The surface this antibody Fv covers is almost entirely helical. It belongs to a TetR family transcriptional regulator from Pseudomonas and combines exposed hydrophobic side chains with a largely acidic stretch.

Target: MAFDRTQQLEQALLAVIAAATKMGVSSDALCAEAVGGLMADRNWQWSLSEHKHGAADEIEEALTKYLLAGVAKSPPTYRESPLL

Starting design: VH: EVQLVQSGAEVKKPGESLKISCKGSGYDITKRSIGWVRQMPGEGLEWLGIIQPKDSLVKYSPSFQGQVTISVDKSINTAYLHWSSLKASDTAMYFCARGRRYFPRDDDSDDDTVPWGQGTLVTVSS VL: EIQMTQSPSTLSASVGDRVTITCRASQSVGNYLAWYQQKPGKAPKLLIYKVSILESGVPSRFSASGSGTEFTLTISGLQPDDFATYYCQQDSIDSWAFGQGTKVEIK

Here is the predicted structure of the unmutated complex.
Amino acid sequence: MAFDRTQQLEQALLAVIAAATKMGVSSDALCAEAVGGLMADRNWQWSLSEHKHGAADEIEEALTKYLLAGVAKSPPTYRESPLL
Amino acid sequence: EVQLVQSGAEVKKPGESLKISCKGSGYDITKRSIGWVRQMPGEGLEWLGIIQPKDSLVKYSPSFQGQVTISVDKSINTAYLHWSSLKASDTAMYFCARGRRYFPRDDDSDDDTVPWGQGTLVTVSS
Amino acid sequence: EIQMTQSPSTLSASVGDRVTITCRASQSVGNYLAWYQQKPGKAPKLLIYKVSILESGVPSRFSASGSGTEFTLTISGLQPDDFATYYCQQDSIDSWAFGQGTKVEIK
Repeated sequence: MAFDRTQQLEQALLAVIAAATKMGVSSDALCAEAVGGLMADRNWQWSLSEHKHGAADEIEEALTKYLLAGVAKSPPTYRESPLL
Repeated sequence: EVQLVQSGAEVKKPGESLKISCKGSGYDITKRSIGWVRQMPGEGLEWLGIIQPKDSLVKYSPSFQGQVTISVDKSINTAYLHWSSLKASDTAMYFCARGRRYFPRDDDSDDDTVPWGQGTLVTVSS
Repeated sequence: EIQMTQSPSTLSASVGDRVTITCRASQSVGNYLAWYQQKPGKAPKLLIYKVSILESGVPSRFSASGSGTEFTLTISGLQPDDFATYYCQQDSIDSWAFGQGTKVEIK
């Protein structure tokens, strides 16, 4: 479960950030609004207070990765090790 | 207490390489970005680059692209600055610093600090 | 690449004075603007982030304001401990830039 699911959820979050940016929404405004919503609790019935700080952390980490991924020199052309 | 502890001062000759370490203490280094800054004697602060340690994603200052490499060893909670071929003009104090948290939480966060390493003096002379 | 320009480069003031340092960015930096204090031989110390928010433990005589490309740091009632060099910083998530510094000398 955990490894594949975690990678899939991270990639999904990055894709949502990228799509919002293509639609003209600033990525840091998007993520600030999302974190603010998590801290407010009351507007999203699916939001659990026990997970809000961990979820906010995931959003900030994803935004950081999104912004930095565009500065890589060249993508690697080697096969991934199964131990990675 | 959250701290960044850097490796000790170094004296180098032109053409030699440099590796400075920056060890995180009191927090998981993969949770926050780390930036590298240098300061030549009597001069101001210069940004060298920033790393997101979780995925080893780095952005370099255009002024230093190709001269410096920033990396991380997550297993020992440590970031590194590598300089491949030093010049006398690379004599400086080198700092690492933790990036701040950008989106506030609803409580007091003991992880809102922006610690800097104590600095590593590098002297490059013949 | 954003250029940060501070003025003045050096200023002399007396204990008790009101001191103002300005920082201009070559393009808008939003609220990614911080101020640092540095004393000789020490690492920089964060004073203010998000343009105007005081870091915990920083005396209230420090304040800052600004928007877009123009920002100011003010010290109201300068103290001997405030002798130092001050830097503005653009501190975006993925890149930083520093002003050249303003040295505050106490007479």

Binder residues carry H: or L: for heavy or light chain, target residues have no prefix, and numbering runs sequentially along each chain rather than by an antibody scheme. Every structure and binding outcome here is a computer prediction, with nothing measured.

At the outset, CDR-H3 spans the hydrophobic patch of C31, A32, V35 and L63 and the charges of K52, D57 and E60. CDR-H2 and CDR-L3 share the helix from E61 to L68, while CDR-L1 reaches D28.

The first candidate combines H:S33D, H:F103L and H:D106S. H:S33 grazes T64, H:F103 covers the hydrophobic patch and hydrogen-bonds to E60 through its backbone, and H:D106 meets M39, K52 and H53. With these mutations, predicted binding goes down sharply. No reliable pose emerges; losing the aromatic ring is a plausible cause, but it is not tested alone.

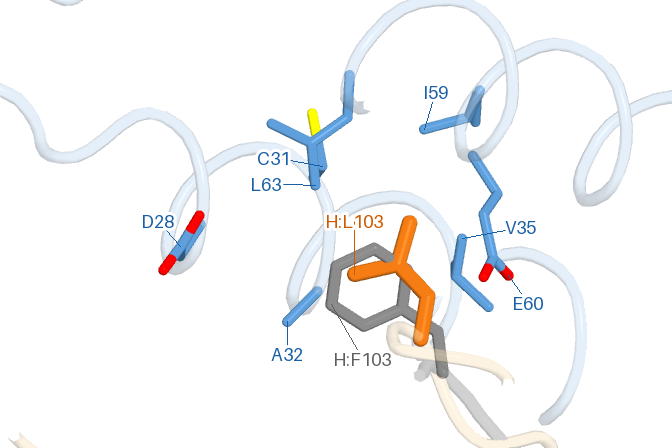
H:F103L near C31, A32, V35 and L63, with the old side chain gray, the new one orange and target residues blue. In every panel, a dashed line is a polar contact in that particular model; a bond that most other predictions lack is treated as absent in the text.

H:K54S removes a CDR-H2 lysine that forms a salt bridge with E61. The modelled complex is about equally stable. The pose shifts and serine hydrogen-bonds to E61, which may compensate. The starting sequence remains the working design.

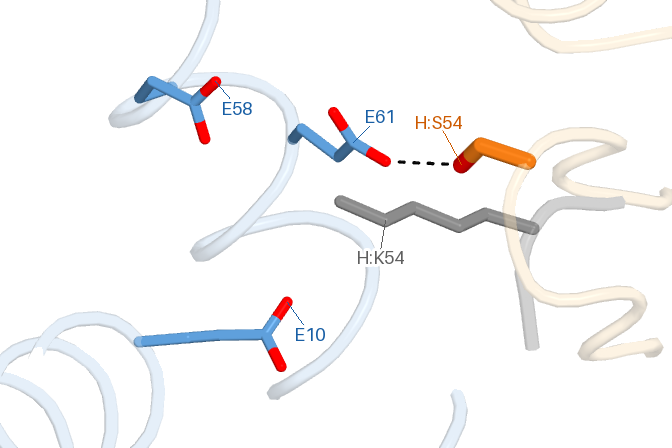
H:K54S with E10, E58 and E61.

H:K59S shortens a lysine that only brushes L68. This variant is predicted to bind worse. Serine still brushes L68, but the pose moves and H:D106 loses M39 and K52, with H:D107 taking over the salt bridge. The cost may lie in that rearrangement.

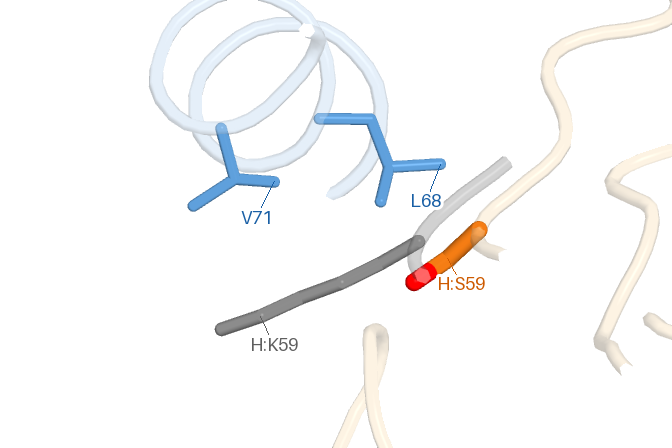
H:K59S with L68 and V71.

Next, H:K59S comes with H:S33L and L:D94T. The heavy-chain positions lightly touch L68 and T64 respectively, while L:D94 lies against L67 and L68. Engagement with the target will likely be enhanced, and this becomes the working design. L:T94 packs against L67 and V71, L:I93 gains L68, and H:L33 skims T64 and L68. Taking a carboxylate off a hydrophobic surface makes chemical sense, though the gain belongs to the set.

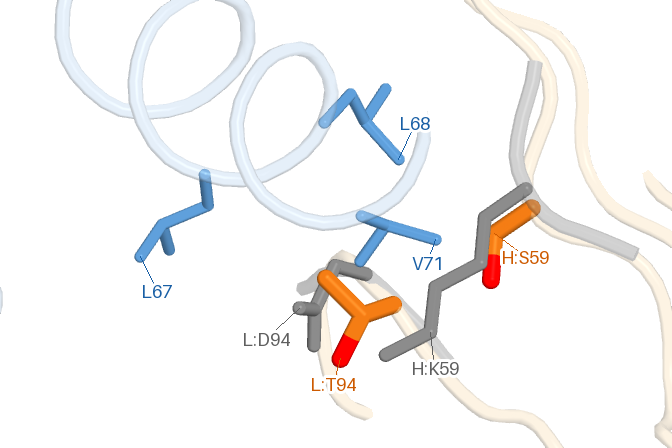
L:D94T and H:K59S with L67, L68 and V71.

H:D106H replaces the CDR-H3 aspartate that contacts M39, K52 and H53. Predicted binding stays roughly put. Histidine makes no lasting contact, so those interactions seem to contribute little overall.

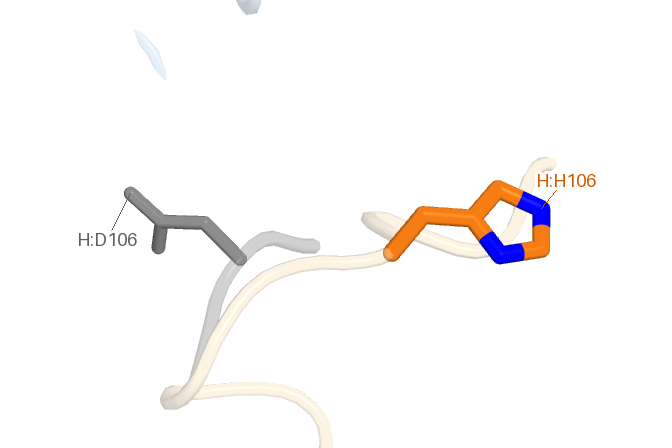
H:D106H, with the old binder laid onto the new pose and no target residue close enough to draw.

H:Q52W puts an indole where glutamine rests on T64 and L68. The complex is computed to be more stable, and the working design takes the tryptophan. It keeps those partners and adds E61, while H:L57 reaches A69 and H:K31 pairs with E61. The broad ring probably buries more of the helix face.

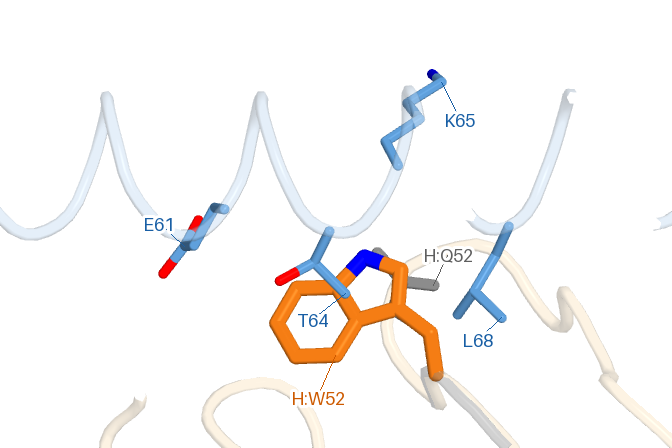
H:Q52W with E61, T64, K65 and L68.

H:D55N neutralizes an aspartate that forms a salt bridge with K65 but also sits near the like charge of E10. The variant is expected to bind worse. Asparagine hardly reaches K65, and the H:K31 bridge to E61 disappears. Attraction to K65 apparently outweighs repulsion from E10.

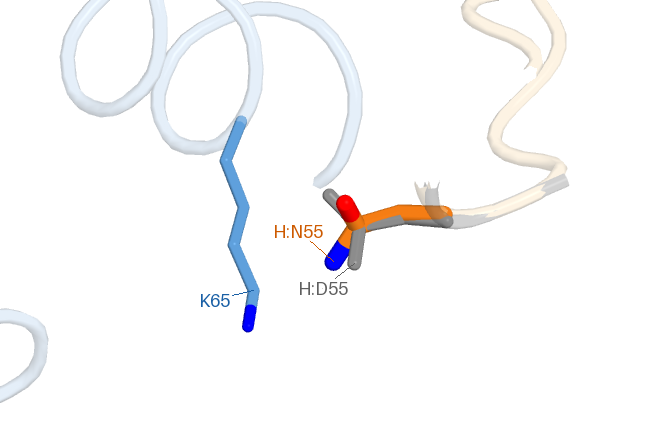
H:D55N with K65.

H:S59L enlarges a serine at the fringe of L68 and V71. If the binder takes it on, engagement will likely be impaired. Leucine does pack against both, while H:R105 loses H53. The local contacts do not explain the decline.

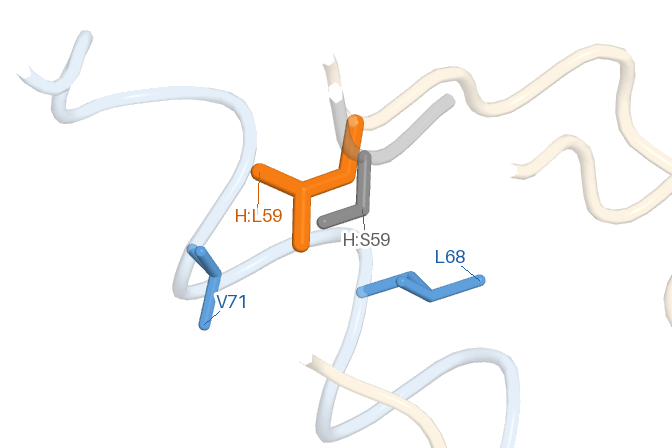
H:S59L with L68 and V71.

L:Y32L removes a tyrosine that lies against D28 and hydrogen-bonds to it. Modelled binding stays about level. Leucine has no persistent partner, which suggests this contact is dispensable, and the working design is unchanged.

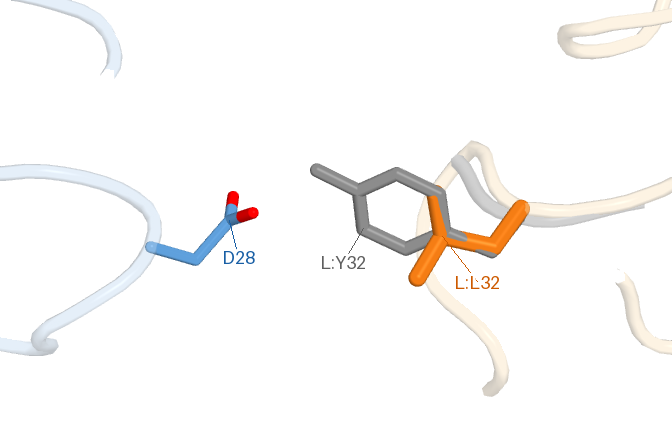
L:Y32L with D28.

The next candidate carries H:W52N, H:R105Y and L:T94A. The tryptophan covers E61, T64 and L68, the arginine touches M39 and H53 and pairs with D57, and the threonine meets L67 and V71. The predicted complex is far less stable. No dependable pose forms, perhaps because packing and charge pairing are given up together.

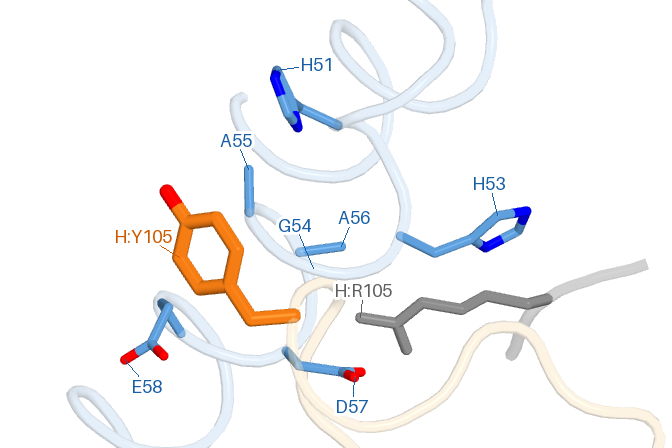
H:R105Y near H53, A56 and D57, with the variant laid onto the earlier design's pose.

H:W52F, H:S59F and H:R101Y alter that same tryptophan, the serine beside L68 and V71, and an arginine paired with D57. The variant is predicted to bind far worse. It too lacks a trustworthy pose. Tyrosine cannot supply the arginine's charge, though any of the mutations could be responsible.

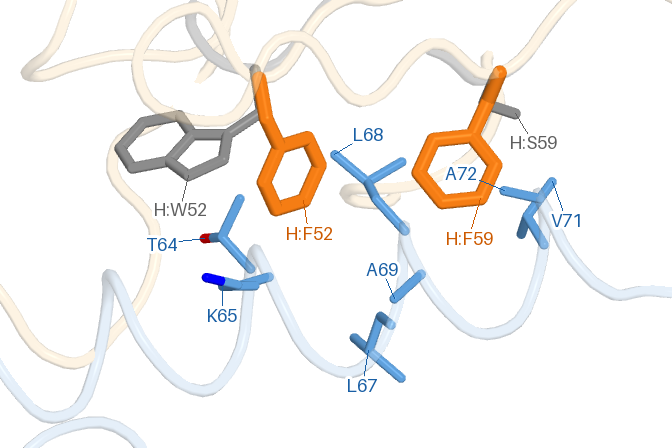
H:W52F and H:S59F near T64, L68 and V71, with the variant laid onto the earlier design's pose.

H:S59K, H:F103G and L:I93V change the serine near V71, the ring on the hydrophobic patch, and an isoleucine lying along L63, T64, L67 and L68. Engagement will likely be severely impaired. Lysine reaches V71, but glycine merely grazes E60 and valine loses L63. The pose shifts, H:P104 moves onto A32 and V35, and H:R101 lets go of D57. Proline is probably a poor stand-in for the missing ring.

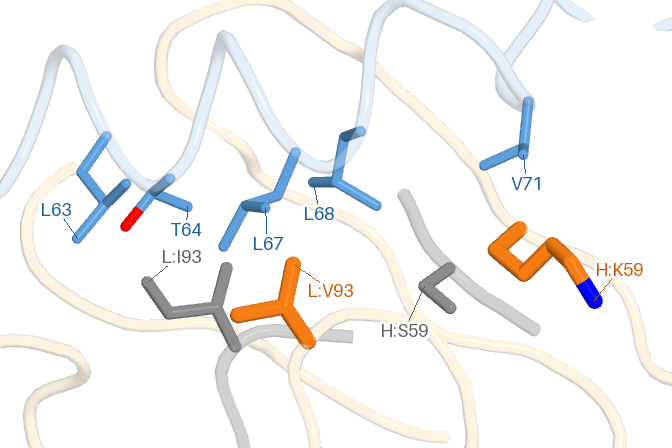
L:I93V and H:S59K with L63, T64, L67, L68 and V71.

H:G99P, L:G30K and L:E55Q all fall at positions without a stable target contact. Predicted binding goes up, and all are carried into the working design. Only L:K30 touches the target, forming a salt bridge with D28, as H:Y102 loses its hydrogen bond there. Proline might stiffen CDR-H3 and glutamine removes a negative charge, so the bridge cannot take sole credit.

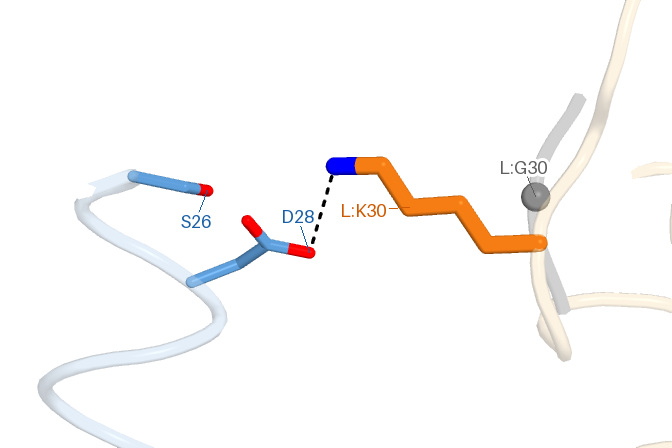
L:G30K with S26 and D28.

Then come H:S59Y, H:Y102R and L:I93W. The serine skims L68 and V71, the tyrosine packs against E60 and L63, and the isoleucine against L63, T64 and L67. The modelled complex is much less stable. H:Y59 meets V71, H:R102 pairs with D28 and L:W93 adds E60, but position 102 loses its packing and H:R101 loses D57. The added bulk may disturb how CDR-H3 seats.

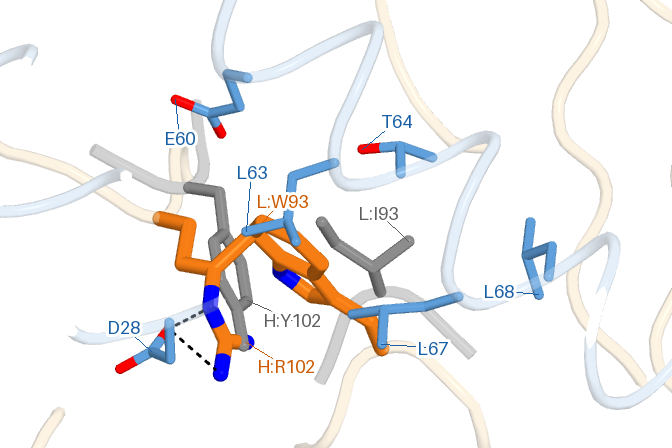
L:I93W and H:Y102R with D28, E60, L63, T64 and L67.

H:F103W, L:Y32H and L:T94S change the ring on the patch, a hydrogen-bond partner of D28, and the threonine against L67, L68 and V71. The variant is computed to bind worse. Histidine keeps D28, but tryptophan covers the patch without the backbone hydrogen bond to E60, and serine loses most of threonine's packing. Either loss could matter.

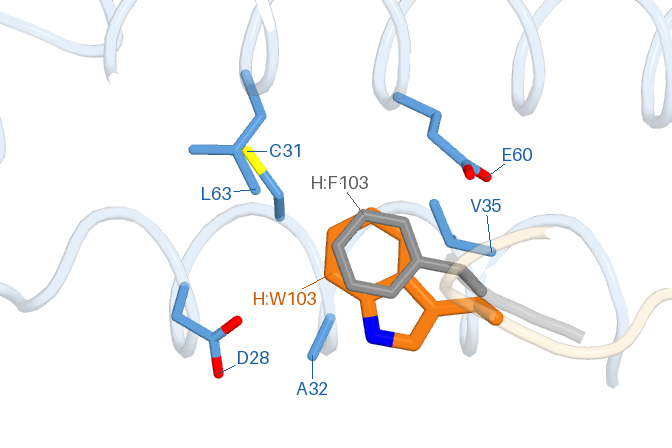
H:F103W with C31, A32, V35, E60 and L63.

H:F103Y adds a hydroxyl to the same ring, alongside L:V29I, at a position clear of the target, and L:K30G, which removes the salt bridge to D28. Engagement will likely be preserved. Tyrosine retains phenylalanine's contacts and hydrogen-bonds to D28, possibly offsetting the lost lysine. The working design stands.

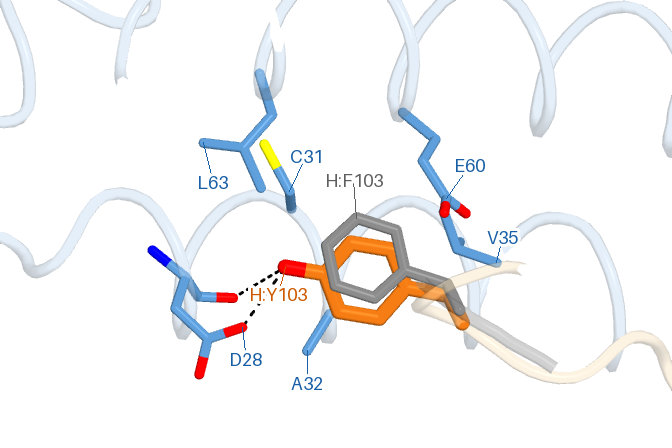
H:F103Y with D28, C31, A32, V35, E60 and L63.

H:P104V replaces a proline that just touches V35 and M39. Predicted binding hardly moves. Valine makes the same glancing contacts, so proline's rigidity seems unnecessary here.

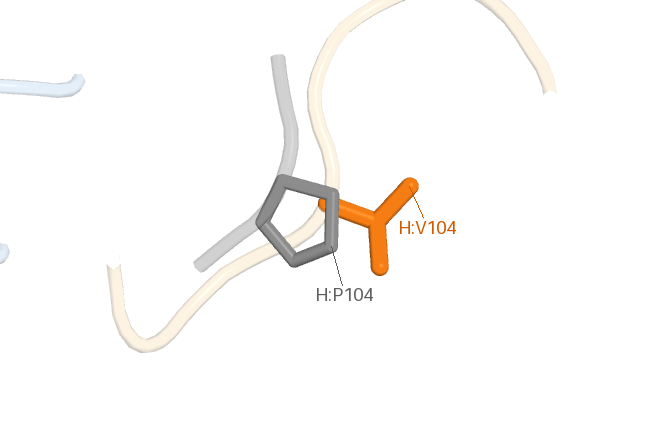
H:P104V, with no target residue close enough to draw.

H:W52L comes with H:S59K and L:T94D, which restore starting residues. The tryptophan spans E61, T64, K65 and L68, the serine borders L68 and V71, and the threonine covers L67, L68 and V71. The complex is predicted to be far less stable. Leucine keeps only T64 and K65, aspartate only L67, and lysine adds nothing, while H:L57 loses A69. Thinner coverage around L68 is a likely reason.

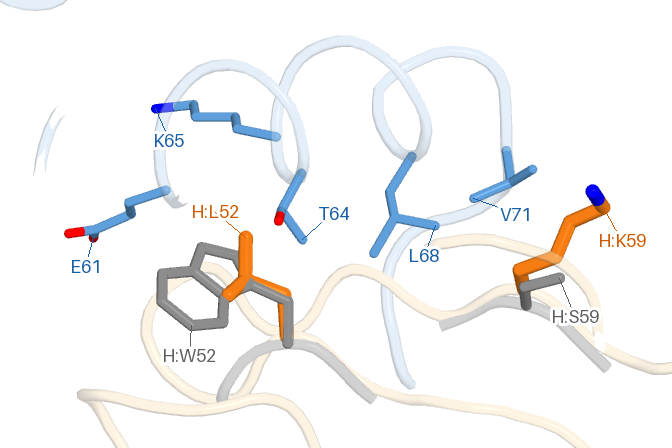
H:W52L and H:S59K with E61, T64, K65, L68 and V71.

The best design overall carries H:S33L, H:Q52W, H:K59S, H:G99P, L:G30K, L:E55Q and L:D94T. It is predicted to bind far better than the start, with a confidently modelled interface.

Final design: VH: EVQLVQSGAEVKKPGESLKISCKGSGYDITKRLIGWVRQMPGEGLEWLGIIWPKDSLVSYSPSFQGQVTISVDKSINTAYLHWSSLKASDTAMYFCARPRRYFPRDDDSDDDTVPWGQGTLVTVSS VL: EIQMTQSPSTLSASVGDRVTITCRASQSVKNYLAWYQQKPGKAPKLLIYKVSILQSGVPSRFSASGSGTEFTLTISGLQPDDFATYYCQQDSITSWAFGQGTKVEIK

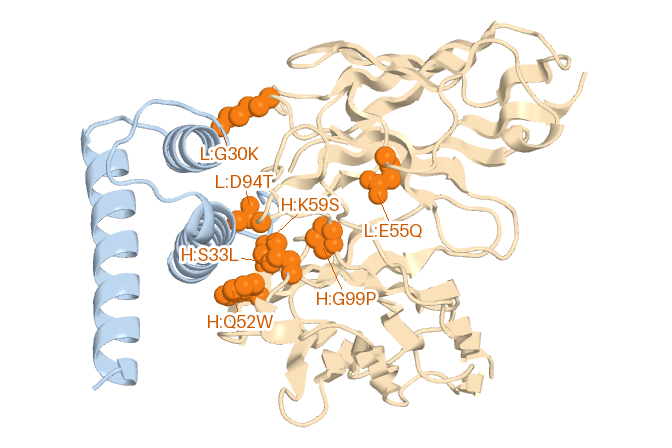
The whole final complex, with the target pale blue, the binder pale orange and side chains that differ from the start as orange spheres.

For this target, the predictions favor hydrophobic coverage framed by complementary charges. The clearest preferences, each tested alone, are tryptophan at H:52 over T64 and L68, and aspartate at H:55 facing K65. Combined mutations suggest phenylalanine or tyrosine at H:103 on the C31, A32, V35 and L63 patch, isoleucine at L:93 and threonine at L:94 along L67, and arginines at H:101 and H:105 facing D57 and E60. The contacts of H:54, H:104, H:106 and L:32 look more negotiable.

The predictions argue against shrinking the rings at H:52 or H:103, neutralizing H:55, or placing a charge at L:94. Once the neighboring mutations are in place, they also favor keeping H:59 small, since even a leucine that adds packing there lowers expected binding.